# Fitting a nanobody to Gloeobacter Gll0323

A tryptophan on a helix of the Gloeobacter protein Gll0323 marks the site for this nanobody, a surface of hydrophobic side chains, lysines and arginines beside a proline-containing loop. All structures here are predicted, and each effect comes from a model's rating of the interface rather than from an experiment.

Target sequence: MLTVDEQKHPIYYLLFDGTPTAQDTEAHLASWERWLSEGESFGVIQRQVGVEAGEGKPPKEGHKLEVDFFRRNRPRIAGLCFGVAVVLDSEAMLDKWQPLAAKAIENMVGCTGRAFGTVAEAVQWLEERQIAAPPIEAAPGEHR

Starting nanobody: EVQLVESGGGLVQAGGSLRLSCVASGIDSDEFFFAWYRQPPGNERDWVATIIDDYTVYADSVKGRFTVSRDNAKNTLYLQMNSLEPEDTATYYCWDEFNGIWGQGTLVTVSS

Here is the predicted structure of the unmutated complex.
Amino acid sequence: MLTVDEQKHPIYYLLFDGTPTAQDTEAHLASWERWLSEGESFGVIQRQVGVEAGEGKPPKEGHKLEVDFFRRNRPRIAGLCFGVAVVLDSEAMLDKWQPLAAKAIENMVGCTGRAFGTVAEAVQWLEERQIAAPPIEAAPGEHR
Amino acid sequence: EVQLVESGGGLVQAGGSLRLSCVASGIDSDEFFFAWYRQPPGNERDWVATIIDDYTVYADSVKGRFTVSRDNAKNTLYLQMNSLEPEDTATYYCWDEFNGIWGQGTLVTVSS
């Protein structure tokens, strides 16, 4: 099950609870498309719960759809997404995967990425990146 | 078109060593993001190791015994397996994370 929380705009929160379904993959990519279409800079927090930590299972059926989406949208993501933070709930998972996380996110999504042990750390990091991001200039003549 | 072909599987006694190869063709990126998985008889595929460029990470069950490496000139991924145990018996698959493609697999049988 995927939960999408946009209350801390422009930092969006994705919670995957258990093995993602085809509907979860569709909702995931629809959310990315909506954020990219808005044309404003954003950050993403991604967290996975409800699966065993430490030993990976084979990639899900939706993996190819996600790869195709992110590859197709690399220029849009590079221009608008100021970061993706992955939250790894266990110290064992964080120790194992944190050295690779930035490389994995850059390769798969196409933006700066980092792993954290808590949502609070992820938020703080993304807020720092939001401040450093170049402003998106308004089109001439837009005043209201 | 990206294709992956594993080789090097076979029968080996417990305590022995084996080196698997995964030859990749049609690669269109400088990025190197691959994994090894294995499927024991009658079970699902389990993760073994991941390599991103020069960074590697291993499943706890194989850490210290297995080593992933690559040869960029040959577009080849290797899995060196030492101190093999009967529990390592499986079909081994390489996985191209970036393109979402599996190889056809190579069988490793470890006898006691």

Numbering runs sequentially along each chain, not by an antibody scheme. Residues belong to the nanobody unless identified as the target's. Each variant is made from the current lead, initially the starting design, and compared with it.

## 1. T50P and I52Y

In CDR2, T50 rests on target W97, and I52 on target L100, K103 and A104. What do T50P and I52Y do together?

The variant is expected to be a much weaker binder, and it has no reliable pose. Proline may distort the backbone, or tyrosine may crowd the helix.

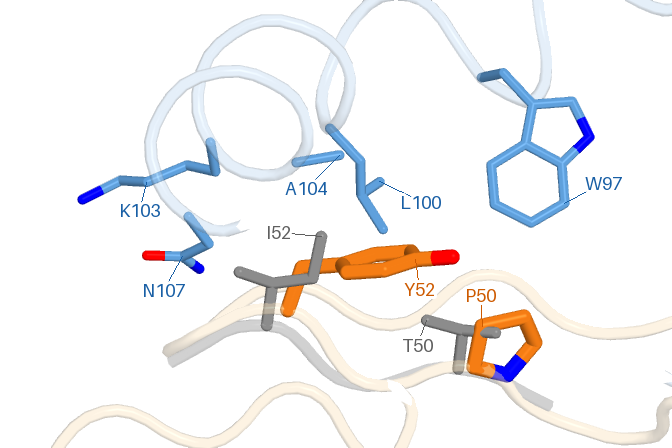
T50P and I52Y laid onto the earlier pose near target W97, L100, K103 and A104, with old side chains gray, new ones orange and target residues blue. Each close-up shows one of several predicted models, with close polar atoms joined by dashes; some don't hold up in repeat predictions, and the text doesn't count them.

## 2. I52V and T56Y

I52V trims the side chain lying on target L100, K103 and A104, while T56Y enlarges a CDR2 residue that grazes target L100. How does the pair fare?

A much weaker binder is expected, with no convincing placement on the target. Either lost packing or added bulk could be responsible.

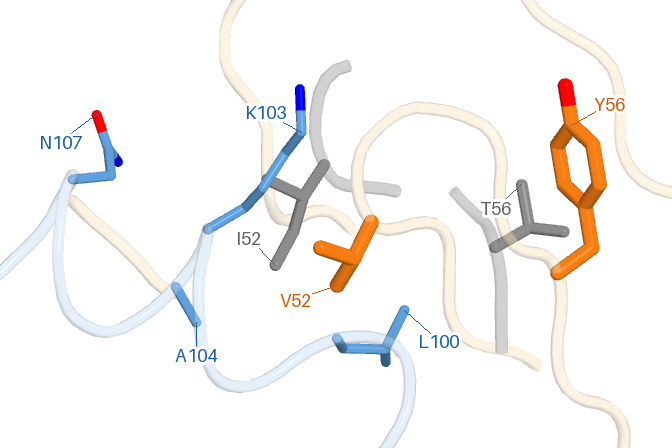
I52V and T56Y with target L100, K103, A104 and N107.

## 3. I52V and V57A

V57, also in CDR2, contacts target K96, W97 and L100. What if I52V is paired with V57A instead?

Predicted binding is about the same, so the current lead stays. V52 keeps target K103 and A104, and A57 keeps target W97 and L100. This tolerance of valine suggests that T56Y was the greater problem in variant 2.

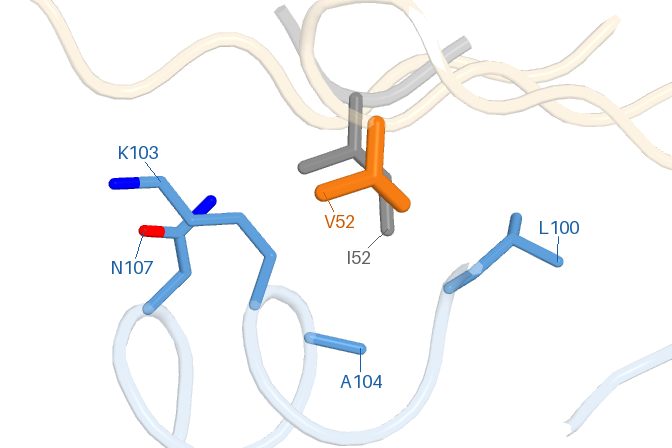
I52V with target L100, K103, A104 and N107.

## 4. Y55W and A59H

In CDR2, Y55 lies against target L100 and K103, and A59 just reaches target K96. What follows from Y55W and A59H?

This variant is expected to be a far weaker binder. The model cannot place it confidently, perhaps because one or both larger side chains lack room.

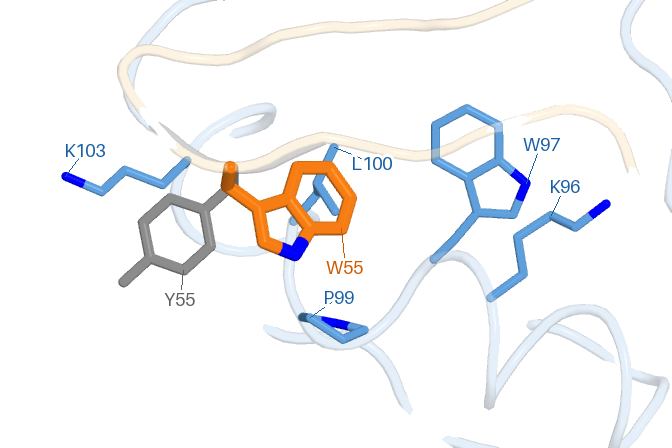
Y55W laid onto the earlier pose near target K96, W97, P99, L100 and K103.

## 5. A59Y and E97R

CDR3 residue E97 makes a backbone hydrogen bond to target H63 and contacts target M108. What is the effect of E97R with A59Y, at the fringe near target K96?

The expectation is a weaker binder, without a dependable pose. Arginine may be unwelcome on a site rich in positive charge, though tyrosine's bulk could also matter.

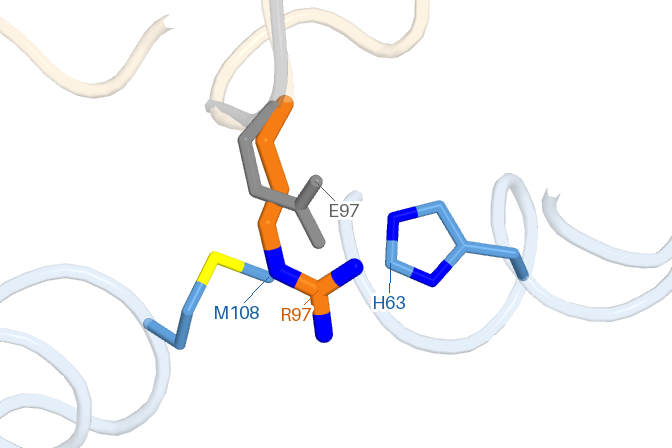
E97R with target H63 and M108.

## 6. T50R and G100D

T50 sits on target W97, while G100 in CDR3 hardly meets target H63. How do the charges from T50R and G100D affect binding?

They are expected to make a much weaker binder, and no clear pose emerges. Either charge could end up against nonpolar surface, where shedding water is costly.

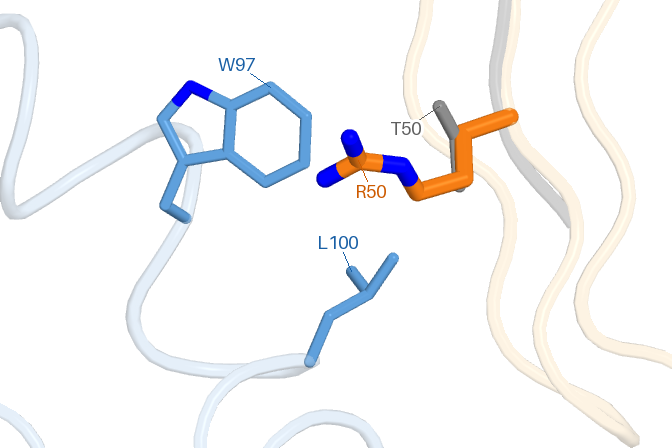
T50R laid onto the earlier pose near target W97 and L100.

## 7. F33V and F98L

F33 in CDR1 covers target A104, N107 and M108, and F98 in CDR3 meets target R71 and N107. What happens when F33V and F98L remove both rings?

The result is expected to be a far weaker binder, with its placement uncertain. The shorter, branched replacements may leave this patch poorly filled, but their effects cannot be separated.

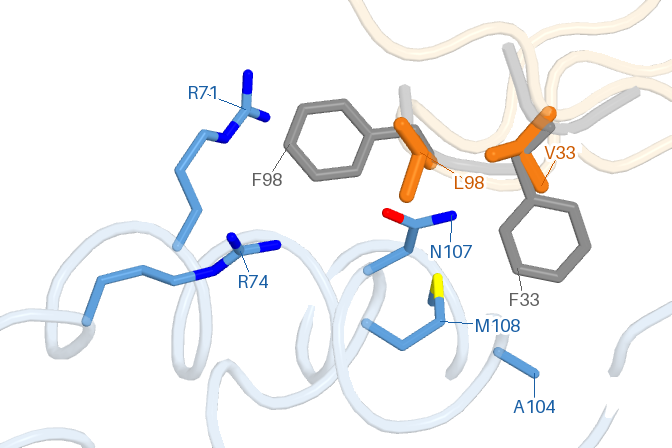
F33V and F98L laid onto the earlier pose near target R71, R74, A104, N107 and M108.

## 8. I52S and V57F

I52 and V57 flank target L100, with V57 also touching target K96 and W97. How do I52S and V57F compare?

Again, a much weaker binder is expected, lacking a reliable pose. Serine gives up hydrophobic surface, and phenylalanine may overfill a space where alanine suffices.

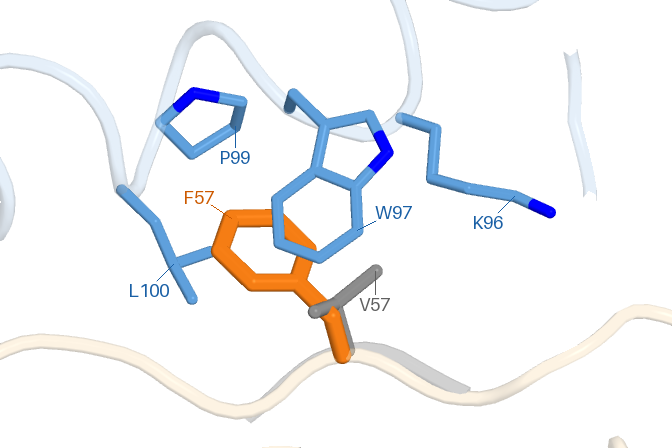
V57F laid onto the earlier pose near target K96, W97, P99 and L100.

## 9. T56V and G100V

T56 only brushes target L100, as G100 does target H63. What do T56V and G100V bring?

The variant is expected to be a stronger binder and becomes the current lead. V56 remains marginal, but V100 now nestles against target H63, K64 and V67. Filling that space with a compact nonpolar group is the likeliest explanation, although neither change is tested alone and neighboring contacts also shift.

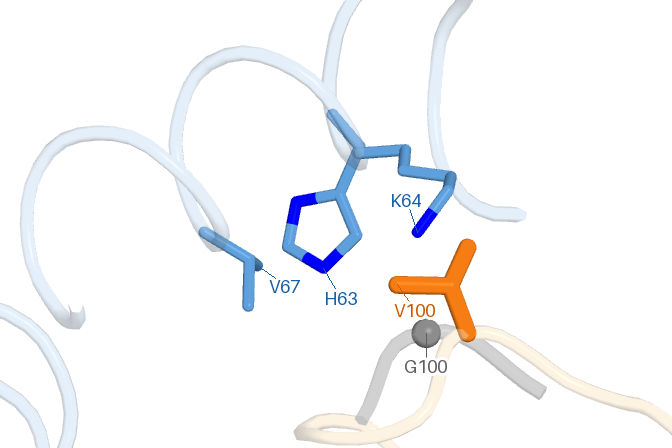
G100V with target H63, K64 and V67.

## 10. D53G and Y58H

In the current lead's CDR2, D53 skims target K103 and N107, and Y58 skims target K96. Do D53G and Y58H matter?

The variant is expected to bind about equally well and is set aside. G53 has no steady contact and H58 stays peripheral, suggesting that neither original side chain contributes much here.

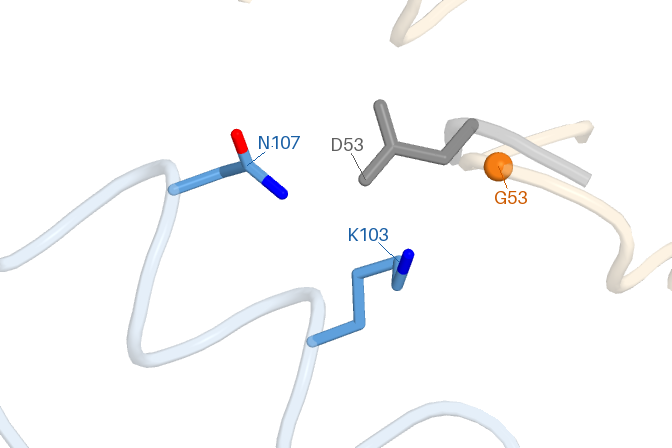
D53G with target K103 and N107.

## 11. Y55S and V57G

Y55 now leans on target K103, and V57 on target K96, W97 and L100. What comes of shrinking both with Y55S and V57G?

Expected binding is essentially unchanged, and the current lead stands. Both new residues make only glancing contact, but W47 regains a backbone hydrogen bond to target G56, and D46 forms a salt bridge with target K57. These framework contacts may offset the lost packing.

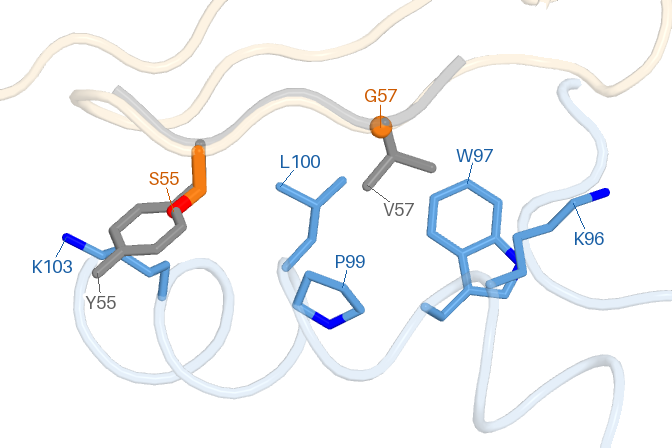
Y55S and V57G with target K96, W97, P99, L100 and K103.

## 12. V57I and F98Y

F98 contacts target R71, N107 and M108, with a backbone hydrogen bond to that arginine. V57 adjoins target W97. What do the small additions of V57I and F98Y do?

A far weaker binder is expected, with no trustworthy pose. One or both positions may be too tight for even an extra methyl or hydroxyl group.

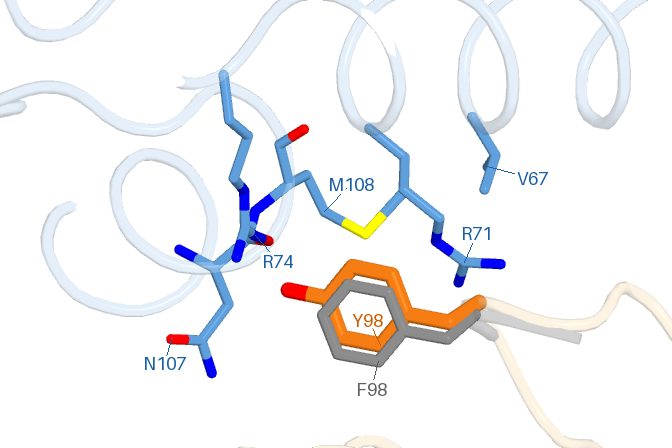
F98Y laid onto the earlier pose near target V67, R71, R74, N107 and M108.

## 13. Y55E and V57A

Y55 touches target K103, while V57 spans target K96, W97 and L100. How does Y55E with V57A perform?

This pair is expected to give a stronger binder, and both changes enter the current lead. E55 lies against target P99 and L100, A57 retains target W97 and L100, and D53 now packs against target K103. Smaller side chains may let CDR2 seat better. Glutamate could also suit the nearby lysines, though it forms no salt bridge.

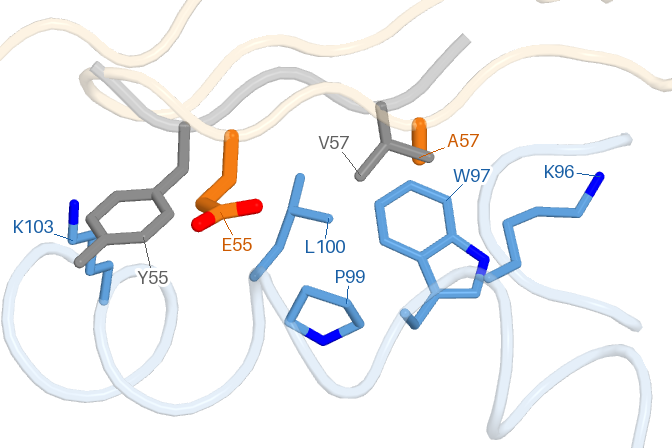
Y55E and V57A with target K96, W97, P99, L100 and K103.

## 14. D53N and V56G

D53 rests on target K103, while V56 barely reaches target L100. What is the effect of D53N and V56G?

The variant is expected to be a weaker binder. N53 only grazes target K103 and N107, and G56 remains marginal. Lost charge attraction or a floppier loop could explain this. Since removing D53 was tolerated in an earlier lead, its charge is not clearly the cause.

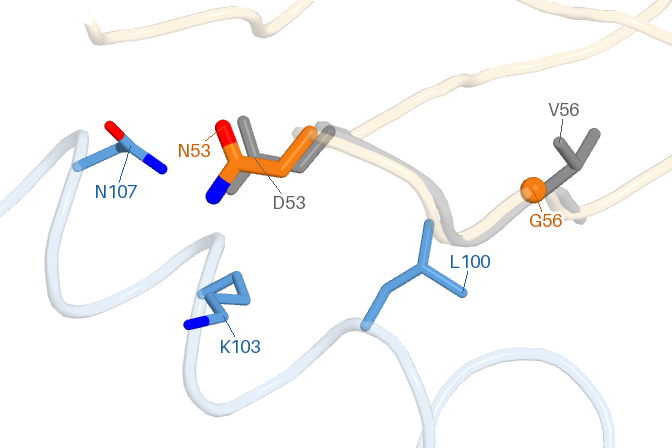
D53N and V56G with target L100, K103 and N107.

## 15. F34L and F98M

F34 in CDR1 has no steady target contact. F98 meets target N107 and M108 and hydrogen-bonds through the backbone to target R71. What do F34L and F98M do?

Together they are expected to make a stronger binder, which becomes the current lead. M98 keeps the same partners, L34 stays off the interface, and F33 trades target M108 for target N107. The contacts do not explain the gain. Flexible methionine may fit more easily, or leucine may act indirectly.

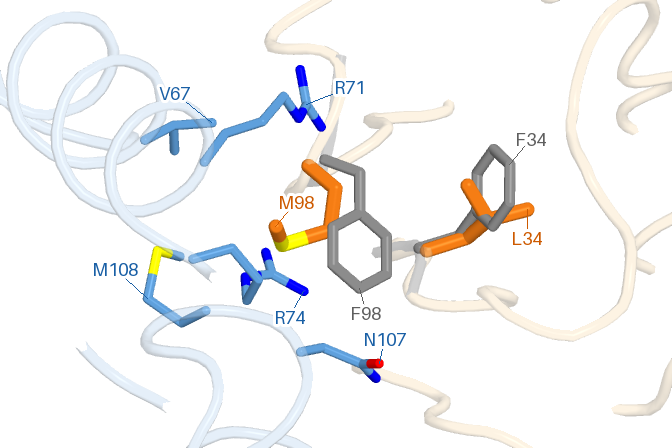
F34L and F98M with target V67, R71, R74, N107 and M108.

## 16. D53F and W95R

D53 now forms a salt bridge with target K103, and W95 in CDR3 lies on target P59 and H63. How do D53F and W95R fare?

The expectation is a much weaker binder that the model cannot position confidently. Losing both an ion pair and a broad aromatic contact is a plausible cause, as is adding positive charge.

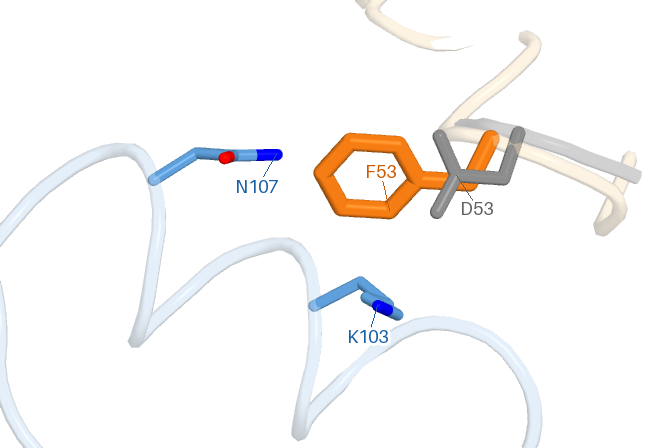
D53F laid onto the earlier pose near target K103 and N107.

## 17. Y58H and V100K

Y58 lightly touches target K96, and V100 sits against target H63, K64 and V67. What follows from Y58H and V100K?

This variant is expected to be a far weaker binder, so the current lead remains. The pose shifts, H58 has no steady contact, and K100 meets target P59 and H63, leaving target K64 and V67. Since Y58H was tolerated in variant 10, lysine is the likelier cause, being long and charged where valine fits.

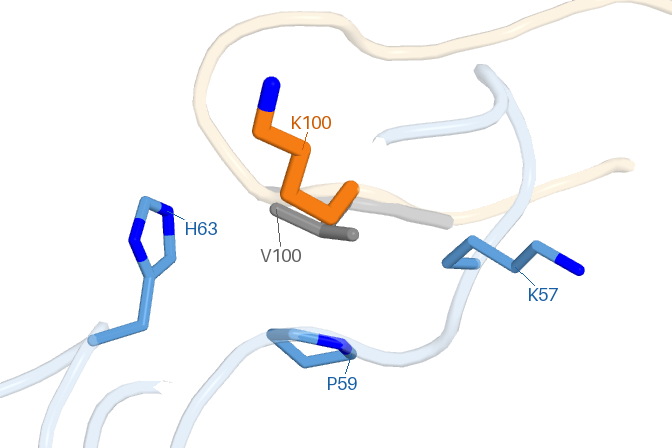
V100K with target K57, P59 and H63, with the old binder laid onto the new pose.

## What the target wants

The best design is variant 15, carrying F34L, Y55E, T56V, V57A, F98M and G100V. It is expected to be a much stronger binder than the start, and its interface is predicted with confidence.

Final nanobody: EVQLVESGGGLVQAGGSLRLSCVASGIDSDEFFLAWYRQPPGNERDWVATIIDDEVAYADSVKGRFTVSRDNAKNTLYLQMNSLEPEDTATYYCWDEMNVIWGQGTLVTVSS

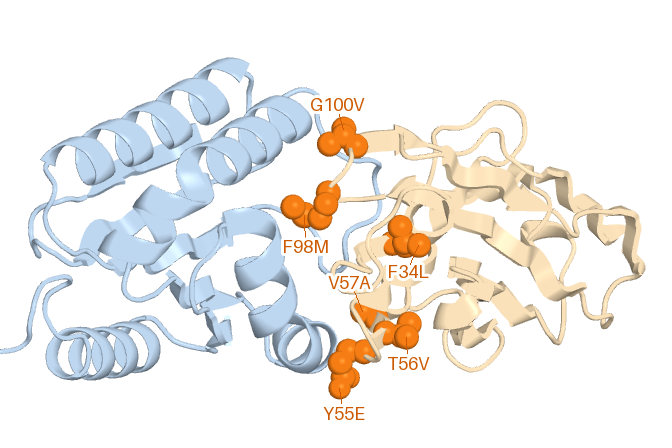
The final complex, with the target pale blue, the nanobody pale orange and side chains that differ from the start as orange spheres.

The predictions favor close-fitting, largely nonpolar contacts along the target's helices. These include valine at 100 against target H63, K64 and V67, flexible methionine at 98 against target N107 and M108, and the F33 ring over target A104 and N107. Around target W97 and L100, they favor threonine at 50, isoleucine or valine at 52, glutamate at 55 and a small residue such as alanine at 57.

Y37, W47, W95 and W102 supply aromatic cover for the target loop from E55 to P59. Acidic residues meet the target's lysines: E44 and D46 pair with target K57, D60 with target K96, and D53 with target K103. Of the framework contacts, none is tested by a change.

Because every change comes paired with another, the cautions are inferences. The predictions disfavor added bulk at 50, 52, 55, 56, 57 and 59, either charge at 100, and new arginines facing this already basic site.